# Side-chain changes in a minibinder for an RNase III domain-containing protein

The target is an RNase III domain-containing protein from Verrucomicrobiota.

Target sequence, possibly a single domain: MKKANSKLDPKRREQELAWIGDTILDLYARTWILENYGTVSGEILRSMTSNQFLACFGNPTSVEARIGVLYREEGMDAAFSWIESELLPLFKKQRKNSR

Starting binder: SDDRRREALLDLAQTLVKKFSRRHHGPDAEAIRELAEAAVAAAAEYARGGDKEALEKFLEYMEALAALTSDFDDWDDDDDDDDDDDDDDGDDFG

The predicted pose of the binder on its target:
């Protein structure tokens, strides 16, 4: 049985933060979709959370890890605000345009 | 809003239970199912009161699930099944 919390292993710590960040991004996306459409759309949810979309901003794992760090250091509202300010504008633009 | 976030977390947790129940068999399947159900319970607690502690428990259970499946990338590499959208009844012969 391995220790789950590996402060001594930076690679595992980044993966744990990215897992947390991925979960938070999913939560943000579902919240936004519910607020704007009244029900969760799987197609929209997948578009907002895909590695293809995140790659527009950098390495997807690193983007997710950054969200995880924000949650750990500043809480859920800060993580949500960051997603809203840094990721959501491009997503909205892509939905409006065929490109 | 807080009400939509609470609703969203519960929906996310229930979707995850379905995924873990369908994808894991063998000796760890019971532990995985129990952790997934605990995550749903934490999400339900958060949905009722918005308590940060319940949200933290949910995320801890998610971390434990990832460790138990030995696959931190399983949720990140979500191109392999693409039906992450909440419903699995519309697909097959039954």
């Amino acid at each position: 049985m391995k220790k789950a919390n590996s402060k001594l292993d930076p690679k595992r710590r980044e993966q744990e933060l990215a897992w947390i960040g991925d979960t938070i991004l999913d939560l943000y996306a579902r919240t936004w979709i519910l607020e704007n459409y009244g029900t969760v759309s799987g197609e929209i949810l997948r578009s907002m959370t895909s590695n293809q979309f995140l790659a527009c901003f950098g390495n997807p794992t690193s983007v997710e890890a950054r969200i995880g760090v924000l949650y750990r250091e500043e809480g859920m509202d800060a993580a949500f605000s960051w997603i809203e300010s840094e990721l959501l504008p491009l997503f909205k633009k892509q939905r409006k345009n065929s490109r | 809003s807080d009400d939509r976030r609470r609703e969203a977390l519960l929906d996310l947790a229930q979707t995850l239970v379905k995924k873990f129940s369908r994808r894991h068999h063998g000796p760890d399947a019971e532990a995985i199912r129990e952790l997934a159900e605990a995550a749903v319970a934490a999400a339900a607690e958060y949905a009722r009161g918005g308590d940060k502690e319940a949200l933290e428990k949910f995320l801890e259970y998610m971390e434990a699930l990832a460790a138990l499946t030995s696959d931190f990338d399983d949720w990140d590499d979500d191109d392999d099944d693409d039906d992450d959208d909440d419903d699995d009844d519309g697909d097959d012969f039954g």

All structures and effects on binding described here are computed, not measured.

## Helical contacts and the C-terminal loop

The first candidate carries L59Q, in binder helix 3, and ranks far lower than the starting design, which serves as the parent until a candidate outranks it. Leucine rests against target T23 and Y71, whereas with glutamine the binder has no reliable placement. A polar amide probably suits this packing site poorly, since it gives up water without an assured hydrogen-bond partner.

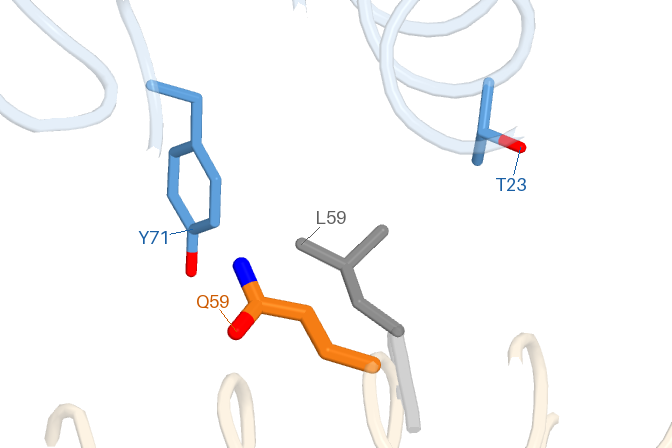
L59Q is overlaid on the parent's pose near target T23 and Y71, with the old side chain gray, the new one orange and target residues blue. Dashes in these pictures mark polar contacts in a single prediction; the description keeps to bonds found in a majority of the models.

A8E, in helix 1, is predicted to weaken binding greatly. The parent's alanine fits against target R30 and T31, and the glutamate candidate yields no dependable pose. Although glutamate can pair with arginine, there seems to be too little room for it here.

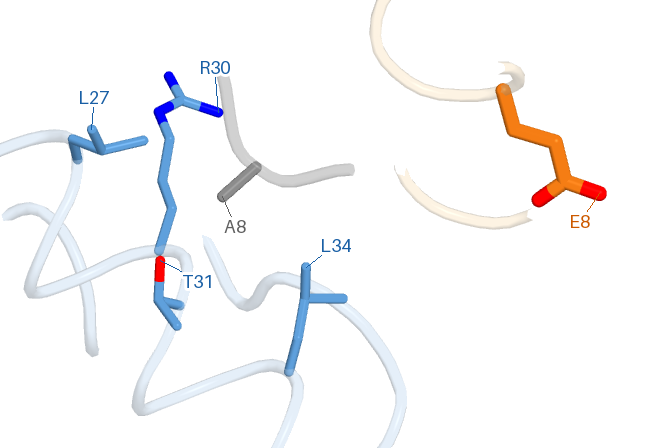
A8E is overlaid on the parent's pose beside target L27, R30, T31 and L34.

One position earlier, E7F is computed to be strongly unfavorable. Both glutamate and phenylalanine lie against target L34, so the contacts do not explain the drop. The loss of a charged, water-friendly group may matter more than the packing.

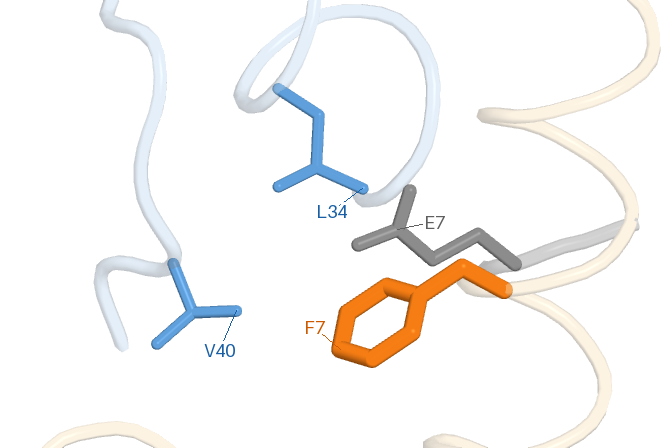
E7F is shown with target L34 and V40.

D11L, also in helix 1, leaves the ranking about the same. Aspartate forms a salt bridge with target R30, while leucine, in a shifted pose, only grazes target R30, L34 and V40. The bridge appears dispensable, but the change offers no advantage and is not kept.

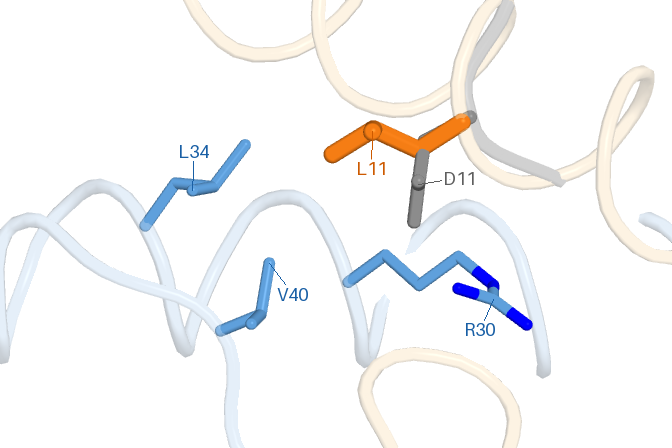
D11L is shown with target R30, L34 and V40.

The candidate with D85P, in the binder's C-terminal loop, ranks about level with the parent and is set aside. The pose moves, but neither aspartate nor proline holds a steady contact with the target, which may be why the position tolerates both.

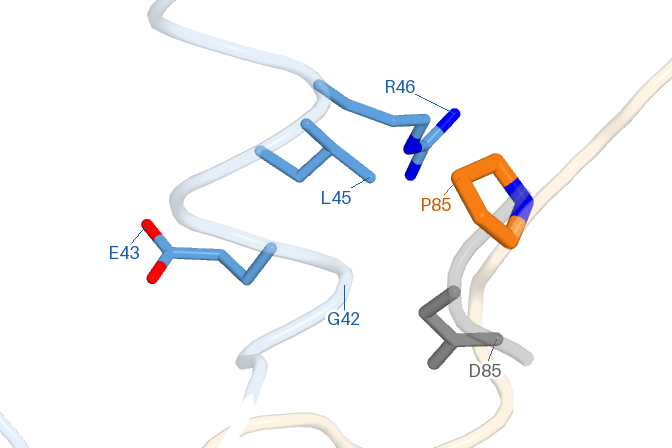
D85P is shown with target G42, E43, L45 and R46.

M62P, in helix 3, is predicted to weaken binding. Methionine lies against target W19 and makes a backbone hydrogen bond with it. Proline touches target W19 and T23 but lacks that bond, and in the shifted pose binder R5 leaves target L27. Proline has no backbone NH and tends to distort helices, a plausible cause of the decline.

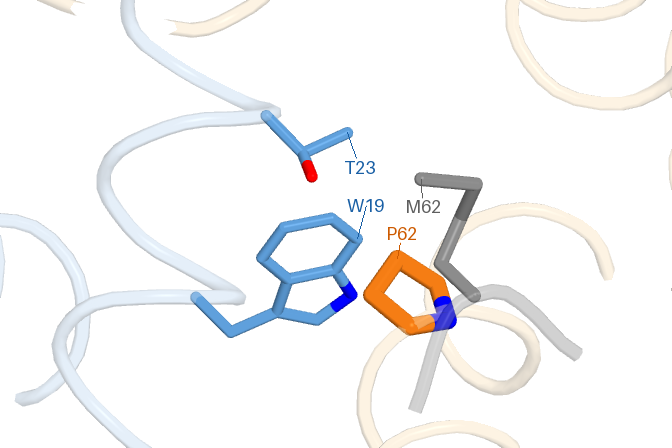
M62P is shown with target W19 and T23.

## Along helix 1

L16Q ranks higher, and this candidate becomes the parent. Leucine has no lasting target contact, whereas glutamine lightly brushes target D26. The pose also adjusts so that binder L12 meets target T23. An amide may be a better neighbor for an acidic residue than a hydrocarbon is, though the benefit could equally come from the altered packing.

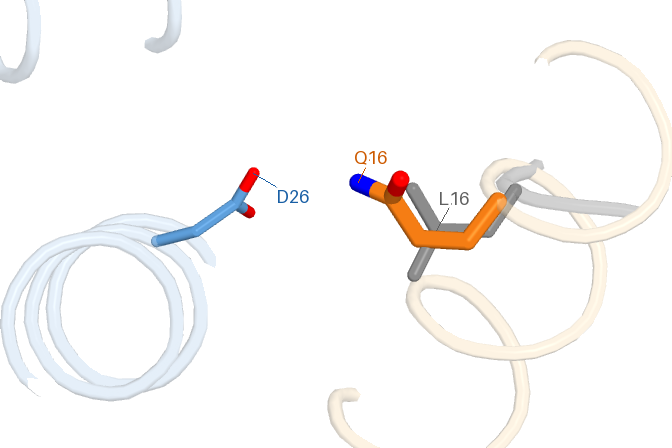
L16Q is shown with target D26.

On this new parent, A8V is computed to be highly unfavorable. Alanine's fit against target R30 and T31 gives way to a complex that cannot be modelled with confidence. Valine is uncharged, so its resemblance in outcome to glutamate points to size as the shared problem.

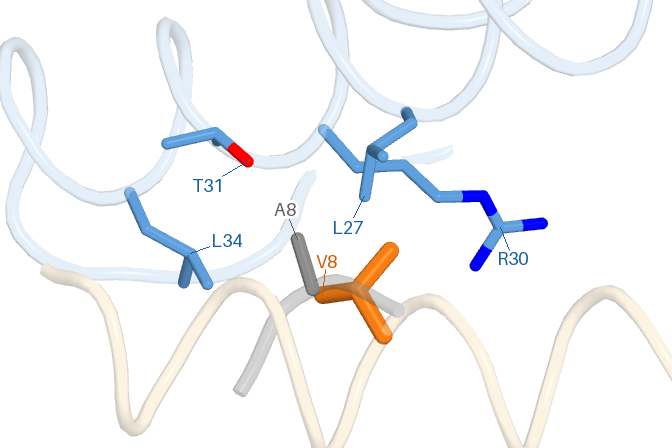
A8V is shown with target L27, R30, T31 and L34.

R5G ranks far below the parent. Arginine does two jobs, packing against target L27 and F80 and forming a salt bridge with target D77. With glycine, no convincing pose emerges. Removing the side chain forfeits both jobs and may also loosen the helix.

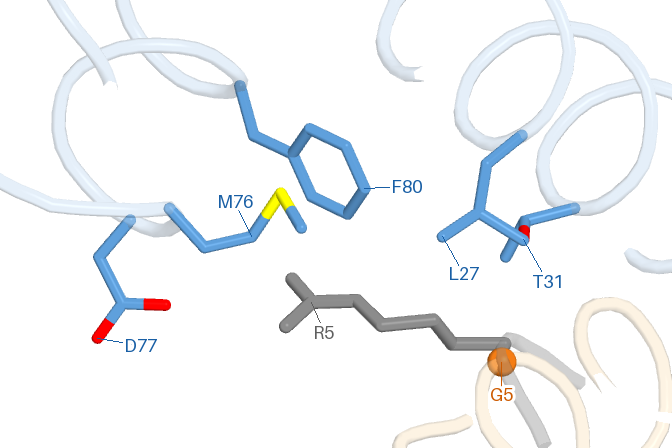
R5G is shown with target L27, T31, M76, D77 and F80.

With E7M, binding is predicted to weaken sharply. Methionine does not maintain glutamate's contact with target L34. As the pose shifts, binder A8 loses target T31, although binder F20 reaches target W19. Both nonpolar replacements at position 7 fare badly, suggesting that glutamate's polarity or charge contributes in a way the contacts do not reveal.

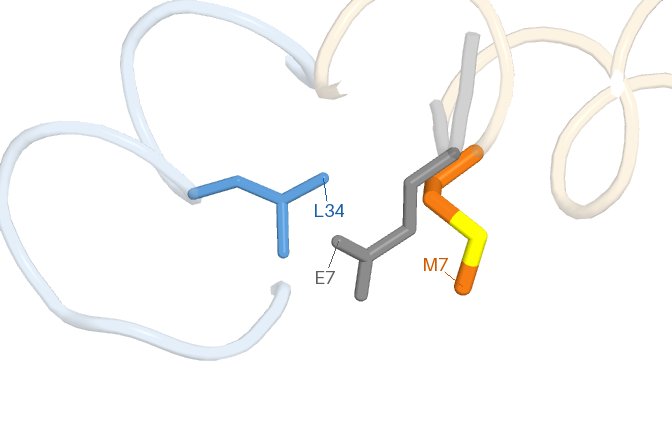
E7M is shown with target L34.

R4T is computed to be roughly neutral, so the parent stays. Arginine sits against target L34 and E35, and threonine keeps both in a shifted pose while adding target T31. A long, positive side chain appears unnecessary here, even beside a target glutamate.

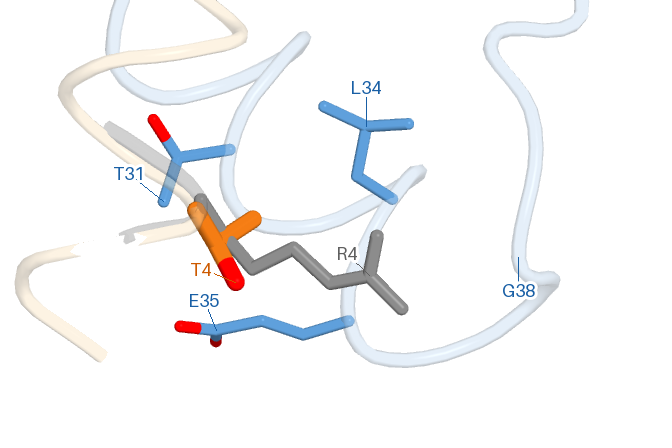
R4T is shown with target T31, L34, E35 and G38.

The L12I candidate ranks much lower. Leucine nestles among target T23, D26, L27 and R30, but its isomer leaves the binder without a trustworthy pose. Isoleucine is similarly hydrophobic and branches closer to the backbone, so the site probably selects for shape. Its weaker preference for helices may also contribute.

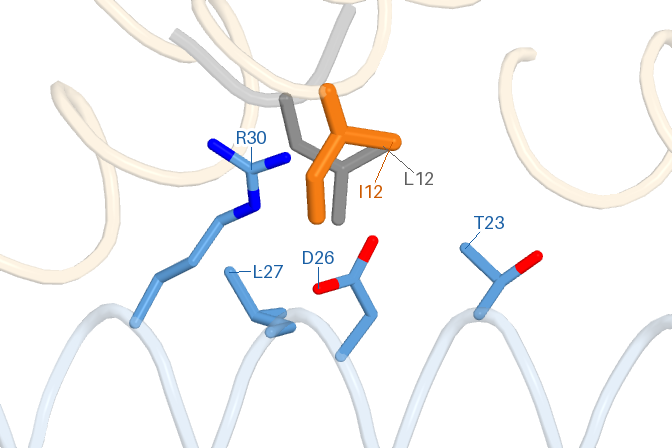
L12I is shown with target T23, D26, L27 and R30.

R5K is predicted to weaken binding. In a shifted pose, lysine retains the contact with target F80 but loses both the packing against target L27 and the salt bridge to target D77. The penalty is smaller than for glycine, yet positive charge alone seems unable to replace arginine's reach and broad guanidinium group.

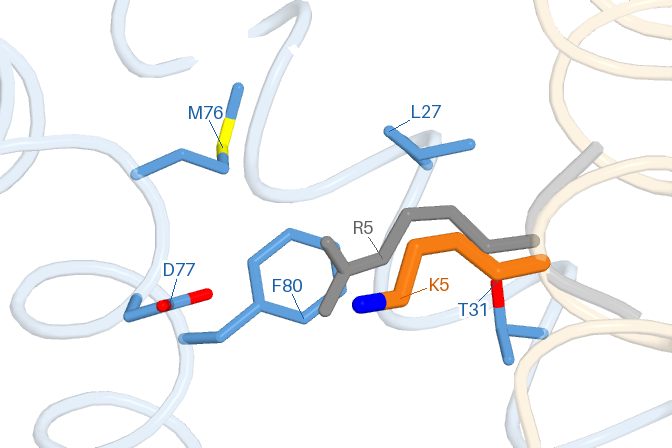
R5K is shown with target L27, T31, M76, D77 and F80.

## Around target R30 and S41

F93W, near the end of the binder's C-terminal loop, makes little difference to the ranking and is not carried forward. Phenylalanine only skims target S41, while tryptophan spreads across target R30, I33, V40, S41 and L45. Meanwhile, binder D11 loses its salt bridge to target R30. These effects may offset each other, or contacts from a probably flexible tail may simply be worth little.

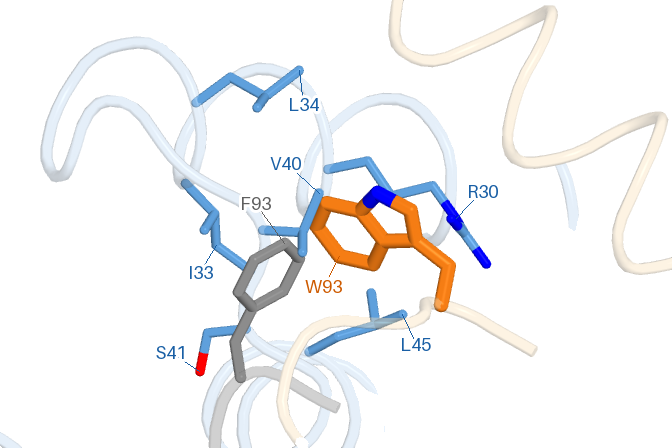
F93W is shown with target R30, I33, L34, V40, S41 and L45, with the parent overlaid on the new pose.

A8D, in helix 1, is computed to be very unfavorable. Where alanine tucks against target R30 and T31, aspartate gives no reliable binding arrangement. Shortening the acidic side chain is thus no remedy, and all three replacements are consistent with a space that admits little more than a methyl group.

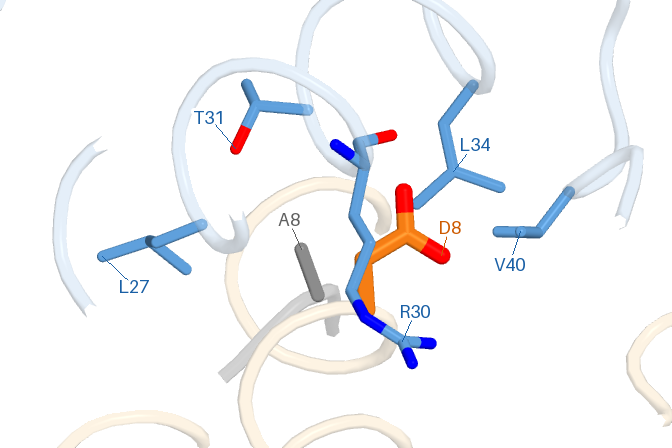
A8D is overlaid on the parent's pose beside target L27, R30, T31, L34 and V40.

The F93Q candidate ranks about even with the parent, which is retained. The pose shifts, and phenylalanine's faint touch on target S41 disappears with no steady contact in its place. Since aromatic and polar residues fare alike, this position probably contributes little.

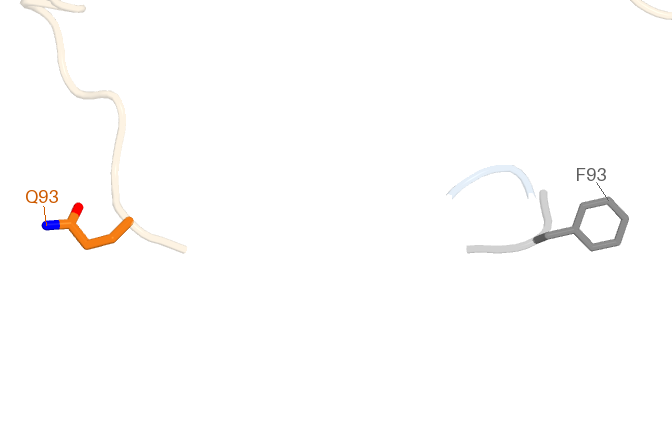
F93Q is shown with the parent overlaid on the new pose and no target residue near enough to draw.

## Helix 3 and target W19

T69I, in helix 3, is predicted to strengthen binding and is kept. Threonine makes no consistent target contact, but isoleucine settles against target W19. In the adjusted pose, binder F20 also meets that tryptophan, while binder M62 touches target T23 and again shows the backbone hydrogen bond to W19 seen in the starting design. A larger, nonpolar side chain plausibly covers the indole ring better and helps seat its neighbors.

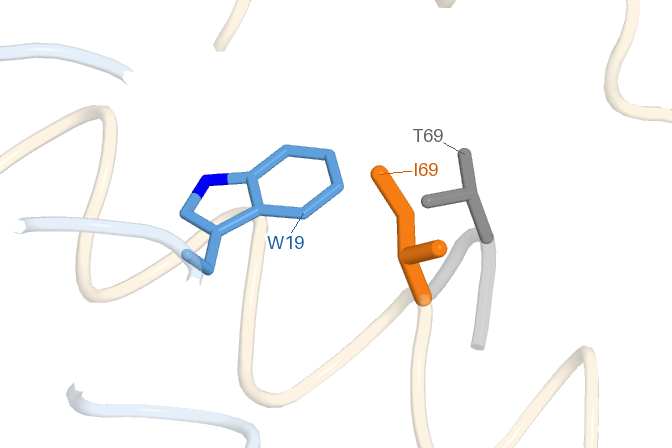
T69I is shown with target W19.

## The interface as a whole

The best design combines L16Q and T69I. It ranks far higher than the starting binder, and its interface is predicted with confidence.

Final binder: SDDRRREALLDLAQTQVKKFSRRHHGPDAEAIRELAEAAVAAAAEYARGGDKEALEKFLEYMEALAALISDFDDWDDDDDDDDDDDDDDGDDFG

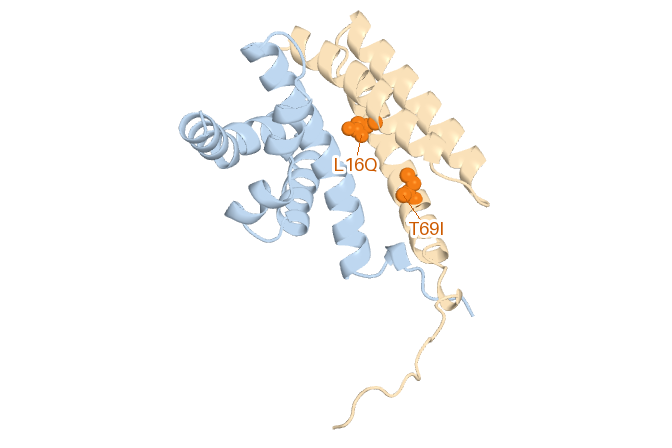
The final complex is shown with the target pale blue, the binder pale orange and the side chains changed by L16Q and T69I as orange spheres.

The predictions favor a binder whose helix 1 fits closely along the target helix that includes T23 through E35. On the binder, this means arginine at position 5 for both packing and charge pairing, a small alanine at 8, leucine's particular shape at 12 and glutamate at 7. At position 16, near target D26, polar glutamine is preferred to leucine.

On binder helix 3, they favor nonpolar side chains: L59 against target Y71, and M62 and I69 around target W19. Binder E63 also forms a modelled salt bridge with target R72, though no candidate tests its importance. Binder positions 4, 11, 85 and 93 tolerate the replacements tried without clear benefit, even when contacts are added.

The predictions argue against added bulk at binder position 8, nonpolar replacements at 7, glycine or lysine at 5, isoleucine at 12, a polar amide at 59 and proline at 62.